Designing a nanobody against a DUF1801 domain-containing protein

Our target is a DUF1801 domain-containing protein from Actinomycetota: MSSKQVTAHLAKLPQPQKSTLQELRKSILEVIPEAEEVISYGFPGYRINGKIICGFDAFKNHCSFFPHSSLVIPELEKELLNYKTSKGALQFAVDKPLPKSLVRKLIKTRMRLLAETK

Our starting nanobody, numbered sequentially along the chain, is: EVQLLESGGGEVQPGGSLRLSCAASGFTFSDYLMSWYRQAPGKQREWVSTITDLGGTNYAESVKGRFTISRDNAKNTLYLQMSSLRAEDTAVYYCAKPKDDFGMDPSEDNLYWGQGTLVTVKP

Here is the predicted structure of the unmutated complex.
Amino acid sequence: MSSKQVTAHLAKLPQPQKSTLQELRKSILEVIPEAEEVISYGFPGYRINGKIICGFDAFKNHCSFFPHSSLVIPELEKELLNYKTSKGALQFAVDKPLPKSLVRKLIKTRMRLLAETK
Amino acid sequence: EVQLLESGGGEVQPGGSLRLSCAASGFTFSDYLMSWYRQAPGKQREWVSTITDLGGTNYAESVKGRFTISRDNAKNTLYLQMSSLRAEDTAVYYCAKPKDDFGMDPSEDNLYWGQGTLVTVKP
């Protein structure tokens, strides 16, 4: 059900954003295949046990990865030096998918921090 | 304490315009995405629009092209510019903030809400 909504959302995007985010979707599901795909705050998101682990969307001049935590991006500041960031968003070029290894690191950091705050 | 205070509602004729504001306090406004929701009489609260901390926007299909969400981080204020209003836009409009940094489900239990501001579009 929710995967159908994410598929429909991506289908409406222009290229190259569509292809770039299709690769990100694939990378996310490789790291957390158990996650439920949802639309959260109007954007695609990945939920485990009632918590959103990450999300993304495309905009006119960039794509964004949302770690859904103000702590993930600052912890990975060194790894993210070449990207425009805030505490809540990581921007990347519309035609340059995030590397799979970086997606894994972002997600694993989010999940570790969740476990530590329990 | 998180506080969200909506204003700008009122009565308008069909085709009219209103600008809603939401004054935010008690958190670092610029760190969070913010959303508008609305609740029509007898209906469940529904998502209207979201703006990210970096200014990316998204809209429900029913309002796309007519509503514009914006934010002013220096003033800790969220806006919704509504135009081409229709009778079905009549609702109480709510400003919403995620409860924490950890990306909870956007159900009513996982969001901070304002008190709401009533928009009435006359039939």

Nothing here comes from an assay; the structures and all effects on binding are a model's predictions.

We begin with F102H in the nanobody's CDR3, and computed binding stays about level. Phenylalanine only grazes the target's I52, H68, S69 and R110, and histidine does the same, so the type of ring seems to matter little in this pose. The starting design remains our reference, the best design so far.

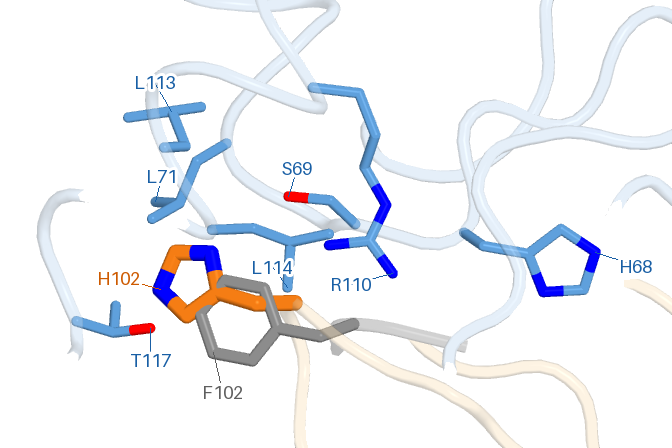
F102H near target H68, S69 and R110, with the old side chain gray, the new one orange and target residues blue. Throughout, dashed lines are the polar contacts of just the one model drawn; the text goes by what most predictions agree on, which may be fewer bonds.

With P106D, also in CDR3, computed binding goes up. Proline rests against the target's S40 and Y41. Aspartate keeps that contact and adds hydrogen bonds to S40 and the backbone of Y41, while its own backbone also bonds to S40. Proline has neither a polar side chain nor a backbone NH, which probably explains the gain. This variant becomes the reference.

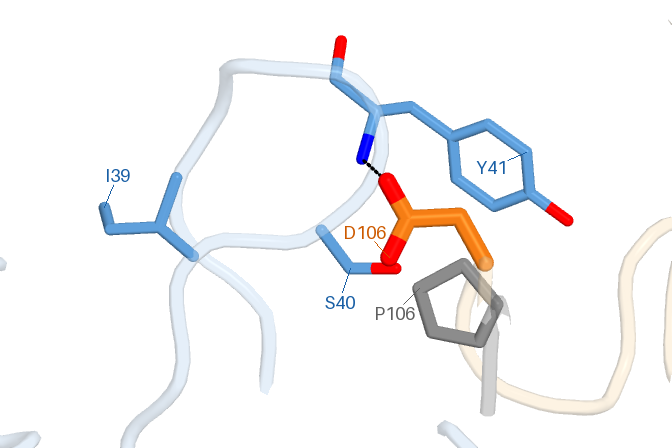
P106D beside target I39, S40 and Y41.

Next comes G56W/F102N, and computed binding goes down sharply. In CDR2, tryptophan leans on the target's F59, which glycine hardly reached. But asparagine gives up the packing and backbone hydrogen bond that F102 now makes with target H68. We cannot tell which change is responsible, and we keep neither.

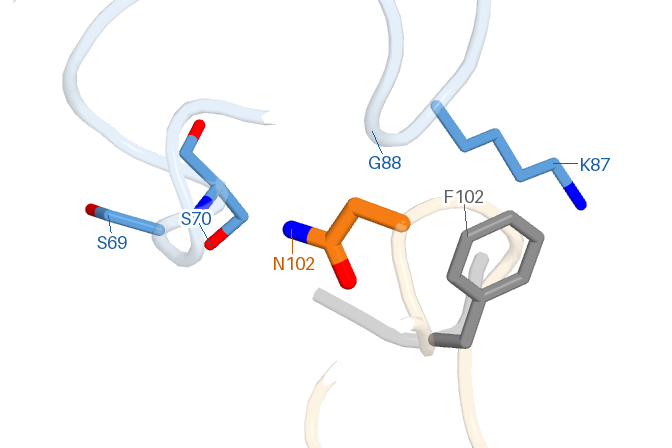
F102N near target S69, S70, K87 and G88, with the old binder laid onto the new pose.

For D53S/L54H/M104F, computed binding goes down a long way. Serine loses the hydrogen bonds from D53 to the target's S86 and G88 backbone. Histidine bonds to target Q91 but gives up leucine's contact with T85, S86 and A89, and phenylalanine loses methionine's contact with target K51. Any of these losses could contribute.

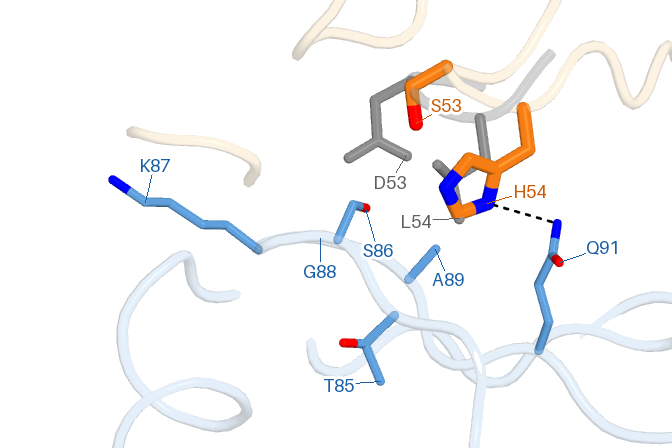
L54H and D53S beside target T85 through A89 and Q91.

When we try M34V/L54S/G56L, computed binding goes down. Position 34 has no lasting contact with the target either way. The new L56 settles against target F59 and F66, but S54 loses leucine's packing, and neighboring D53 loses its bond to target S86. The losses around position 54 may outweigh the gain, and the reference stands.

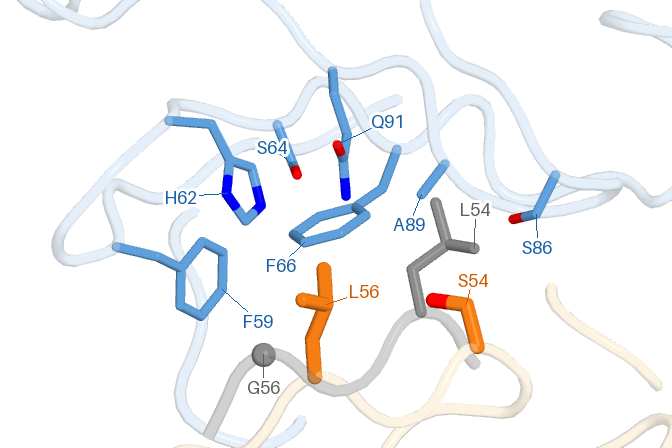
L54S and G56L with target F59, F66, S86, A89 and Q91.

D53G/G56A sends computed binding down steeply. Alanine picks up contact with the target's F59, while glycine, having no side chain, loses the bonds to target S86 and G88. The backbone bond between binder G103 and target I52 also disappears. The missing aspartate is a plausible cause, though this pair does not isolate it.

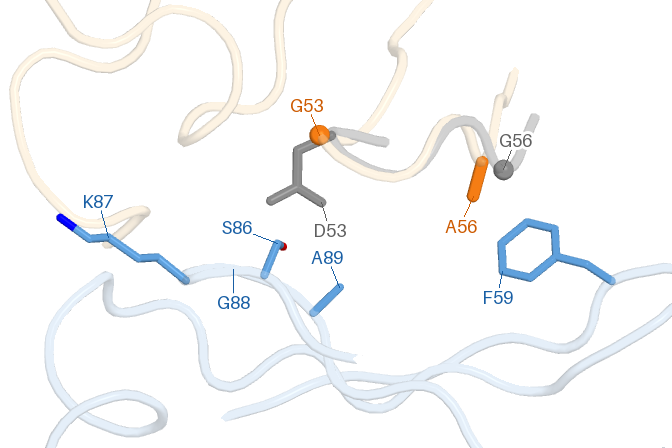
D53G and G56A with target F59 and S86 through A89.

Now take T52L/F102H: computed binding goes up. Threonine touched the target's F66, whereas leucine spans F43, F59 and F66, an aromatic patch that should suit a larger hydrophobic side chain. Histidine lies against target S69, S70, K87 and G88, bonding backbone to backbone with S69. F102H alone was neutral earlier, which points toward leucine, but histidine sits differently here and may contribute. We carry both changes into the reference.

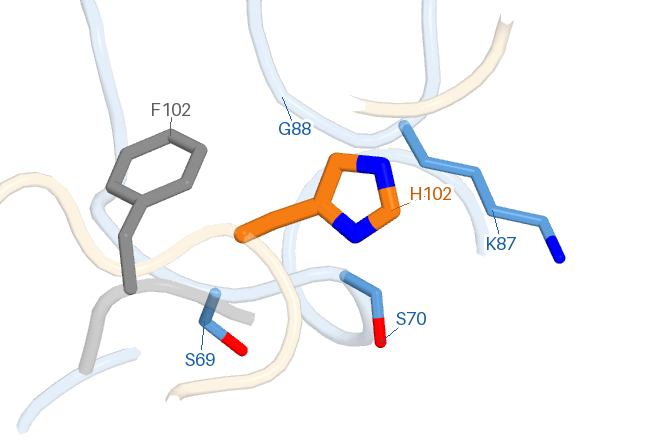
F102H with target S69, S70, K87 and G88, the old binder superimposed on the new pose.

With D101G, computed binding goes down. This CDR3 aspartate hydrogen-bonds to S70 in a target loop, and glycine leaves the position without a stable contact. The other contacts hold, so that bond appears to be worth having. We keep D101.

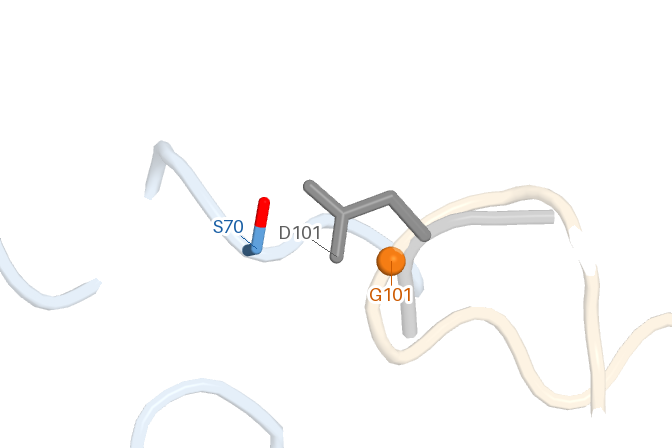
D101G beside target S70.

G56V leaves computed binding essentially unchanged. Valine gains contact with the target's F59, but binder L52 loses its own contact there, and D53 and L54 let go of target S86 and Q91, respectively. Elsewhere, binder D105 gains a salt bridge to target R47. Gains and losses seem to cancel, and the reference stays.

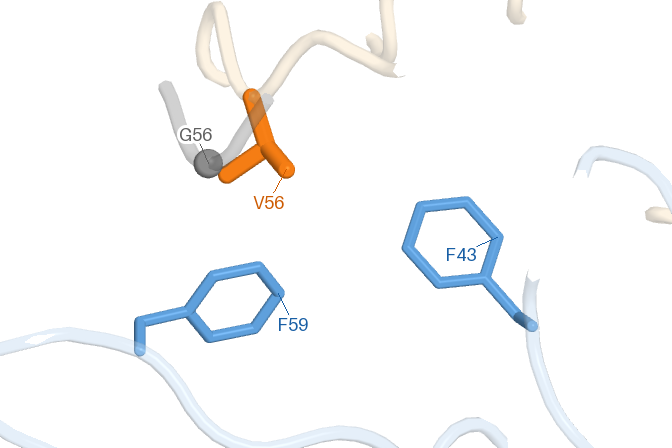
G56V near target F43 and F59.

On making L54G, we see computed binding go down sharply. Leucine lies against the target's S86 and Q91, while glycine merely brushes S86. Its neighbors suffer too, with D53 losing its bond to target S86 and L52 losing target F59. Leucine may therefore both cover this surface and hold CDR2 in position.

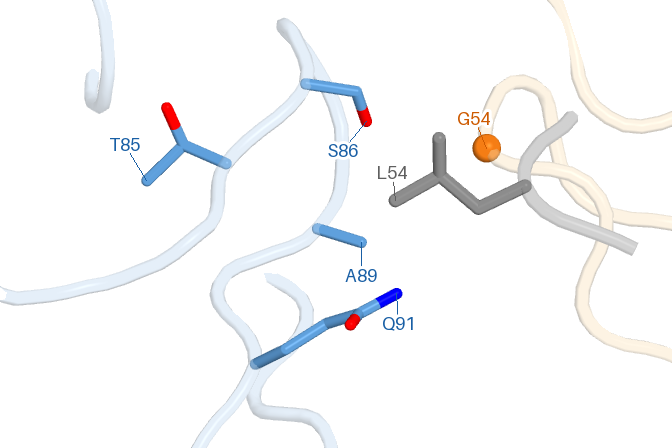
L54G with target T85, S86, A89 and Q91.

The next variant is L52F, for which computed binding goes down. Phenylalanine reaches the same target residues as leucine, F43, F59 and F66, so its own contacts do not explain the drop. Binder N58 does lose its hold on target Y41 and F43, suggesting that the bulkier ring disturbs its neighbors. Leucine stays.

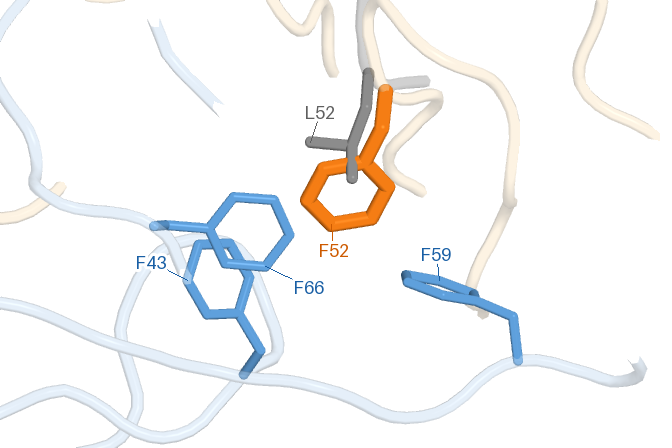
L52F against target F43, F59 and F66.

D53L takes computed binding down by a large margin. Leucine is close to aspartate in size, but its side chain cannot hydrogen-bond to the target's S86. Binder H102 also slips off target K87 and G88. Together with the serine and glycine variants, this suggests that the site needs both the reach and the polarity of aspartate.

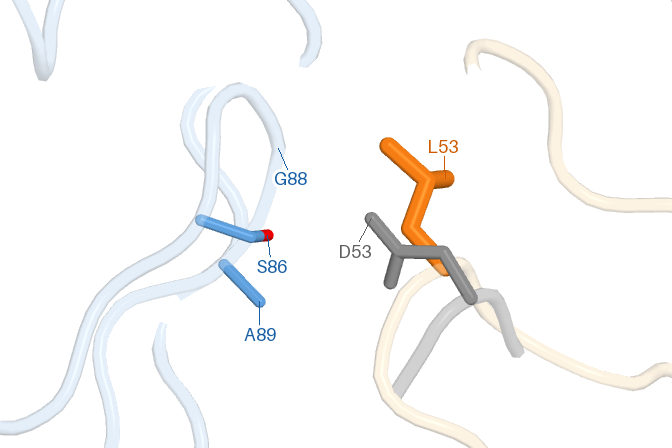
D53L near target S86, G88 and A89.

Combining L54G/D100E, we find that computed binding goes far down. The longer glutamate forms a salt bridge with the target's K51, where aspartate had no regular partner. Glycine again gives up the packing against target S86 and Q91. L54G alone gave a large drop, and the salt bridge evidently does not make up for it.

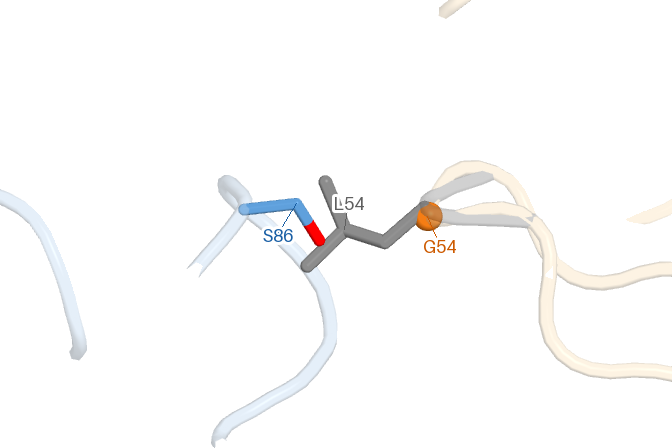
L54G beside target S86, with the old binder laid onto the new pose.

For G56R/N58L/M104L, computed binding goes down heavily. In the reference, G56 skims the target's F59, and N58 bonds to the backbone of target Y41 and G42. Binder M104 now nestles among target Y41, F43, F66 and H68. The variant cannot be placed reliably on the target, so we have no new contacts to interpret and cannot single out a change.

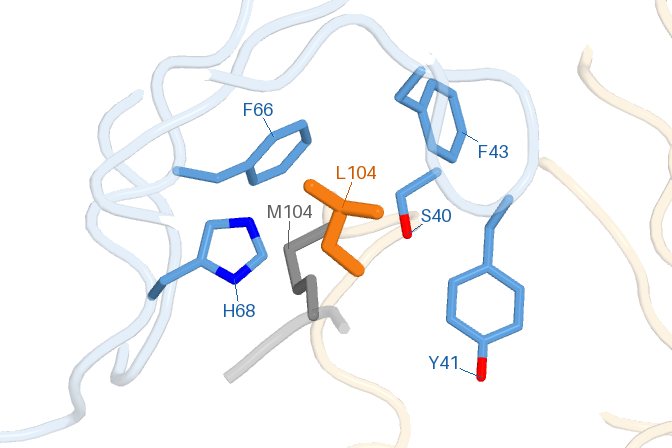
M104L with target S40, Y41, F43, F66 and H68.

With D106I, computed binding goes down sharply. Isoleucine touches the target's Y41 and F43, but aspartate's hydrogen bonds to S40 and the Y41 backbone are gone. As the comparison with proline also suggests, hydrophobic contact seems a poor substitute for these polar interactions.

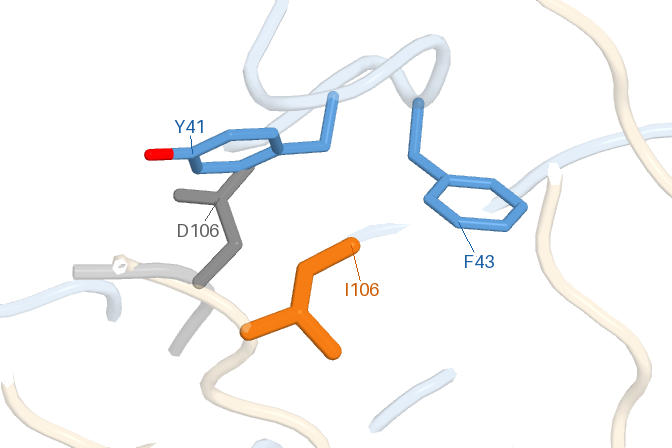
D106I near target Y41 and F43, the old binder superimposed on the new pose.

Now consider G56V/D100E/H102F, where computed binding goes up. Valine covers the target's F43, F59 and F66, as binder L52 withdraws from that patch. Glutamate makes the salt bridge to target K51. Phenylalanine keeps histidine's packing partners, though not its backbone bond to target S69, and binder L54 gains a backbone bond to target Q91. Since G56V alone was neutral, the gain may come from the other changes or from the combination. This variant becomes the reference.

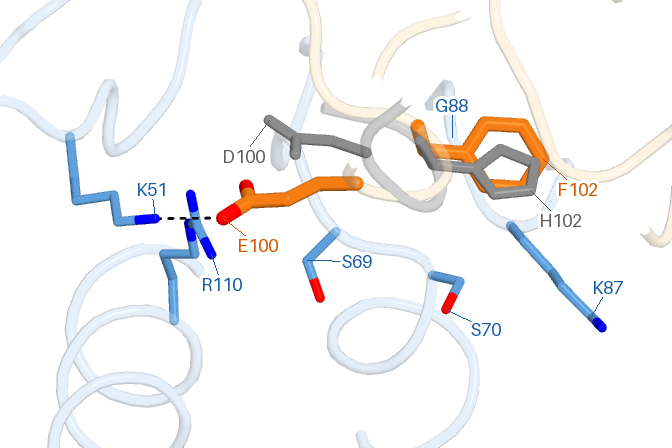
H102F and D100E with target K51, S69, S70, K87 and G88.

V56G/D105I/D106L brings computed binding down steeply. Glycine gives up valine's packing on the aromatic patch, isoleucine loses the contact of D105 with target I52, and leucine loses the bonds from D106 to target S40. The whole pose shifts as well. The result agrees with D106I, although any of these changes may share the blame, and we keep none.

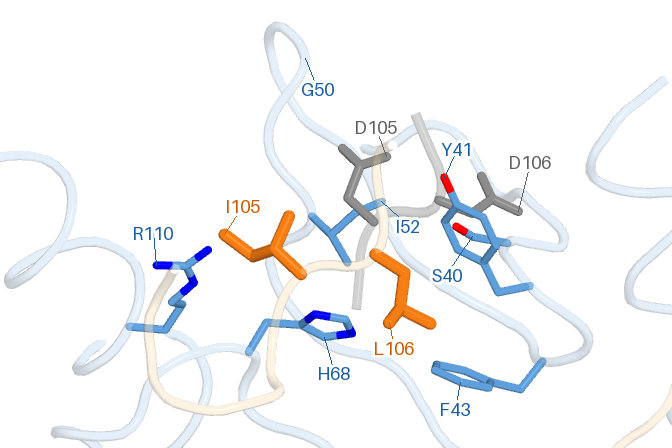
D106L and D105I with target S40, Y41, F43 and I52.

Our best design is therefore T52L/G56V/D100E/P106D, with position 102 back at phenylalanine. Its computed binding is far above that of the start, and its sequence is: EVQLLESGGGEVQPGGSLRLSCAASGFTFSDYLMSWYRQAPGKQREWVSTILDLGVTNYAESVKGRFTISRDNAKNTLYLQMSSLRAEDTAVYYCAKPKEDFGMDDSEDNLYWGQGTLVTVKP

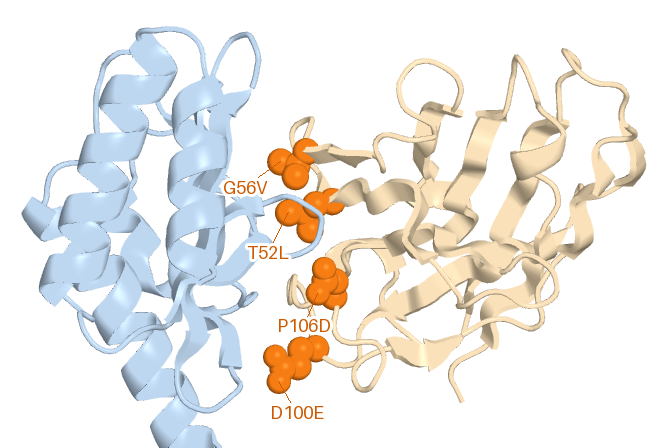
The whole final complex, with the target pale blue, the binder pale orange and side chains that differ from the start as orange spheres.

So what does this target want from a binder? In CDR3, the predictions favor aspartate at 106, bonding to the target's S40 and Y41, and aspartate at 101, bonding to target S70. Glutamate at 100 reaches target K51, although its benefit was never isolated. Position 102 accepts phenylalanine or histidine.

In CDR2, they favor aspartate at 53 for the target's S86, and leucine at 54 for the surface around target S86 and Q91. Medium-sized aliphatic side chains, leucine at 52 and valine at 56, appear to suit the region around target F43, F59 and F66, though each advanced only alongside other changes.

The predictions argue against trading the aspartates at 53 and 106 for hydrophobic residues, stripping the side chain from 54 or 101, or enlarging 52 to phenylalanine. They favor adding hydrophobic contact on the aromatic patch while preserving the hydrogen bonds those aspartates make.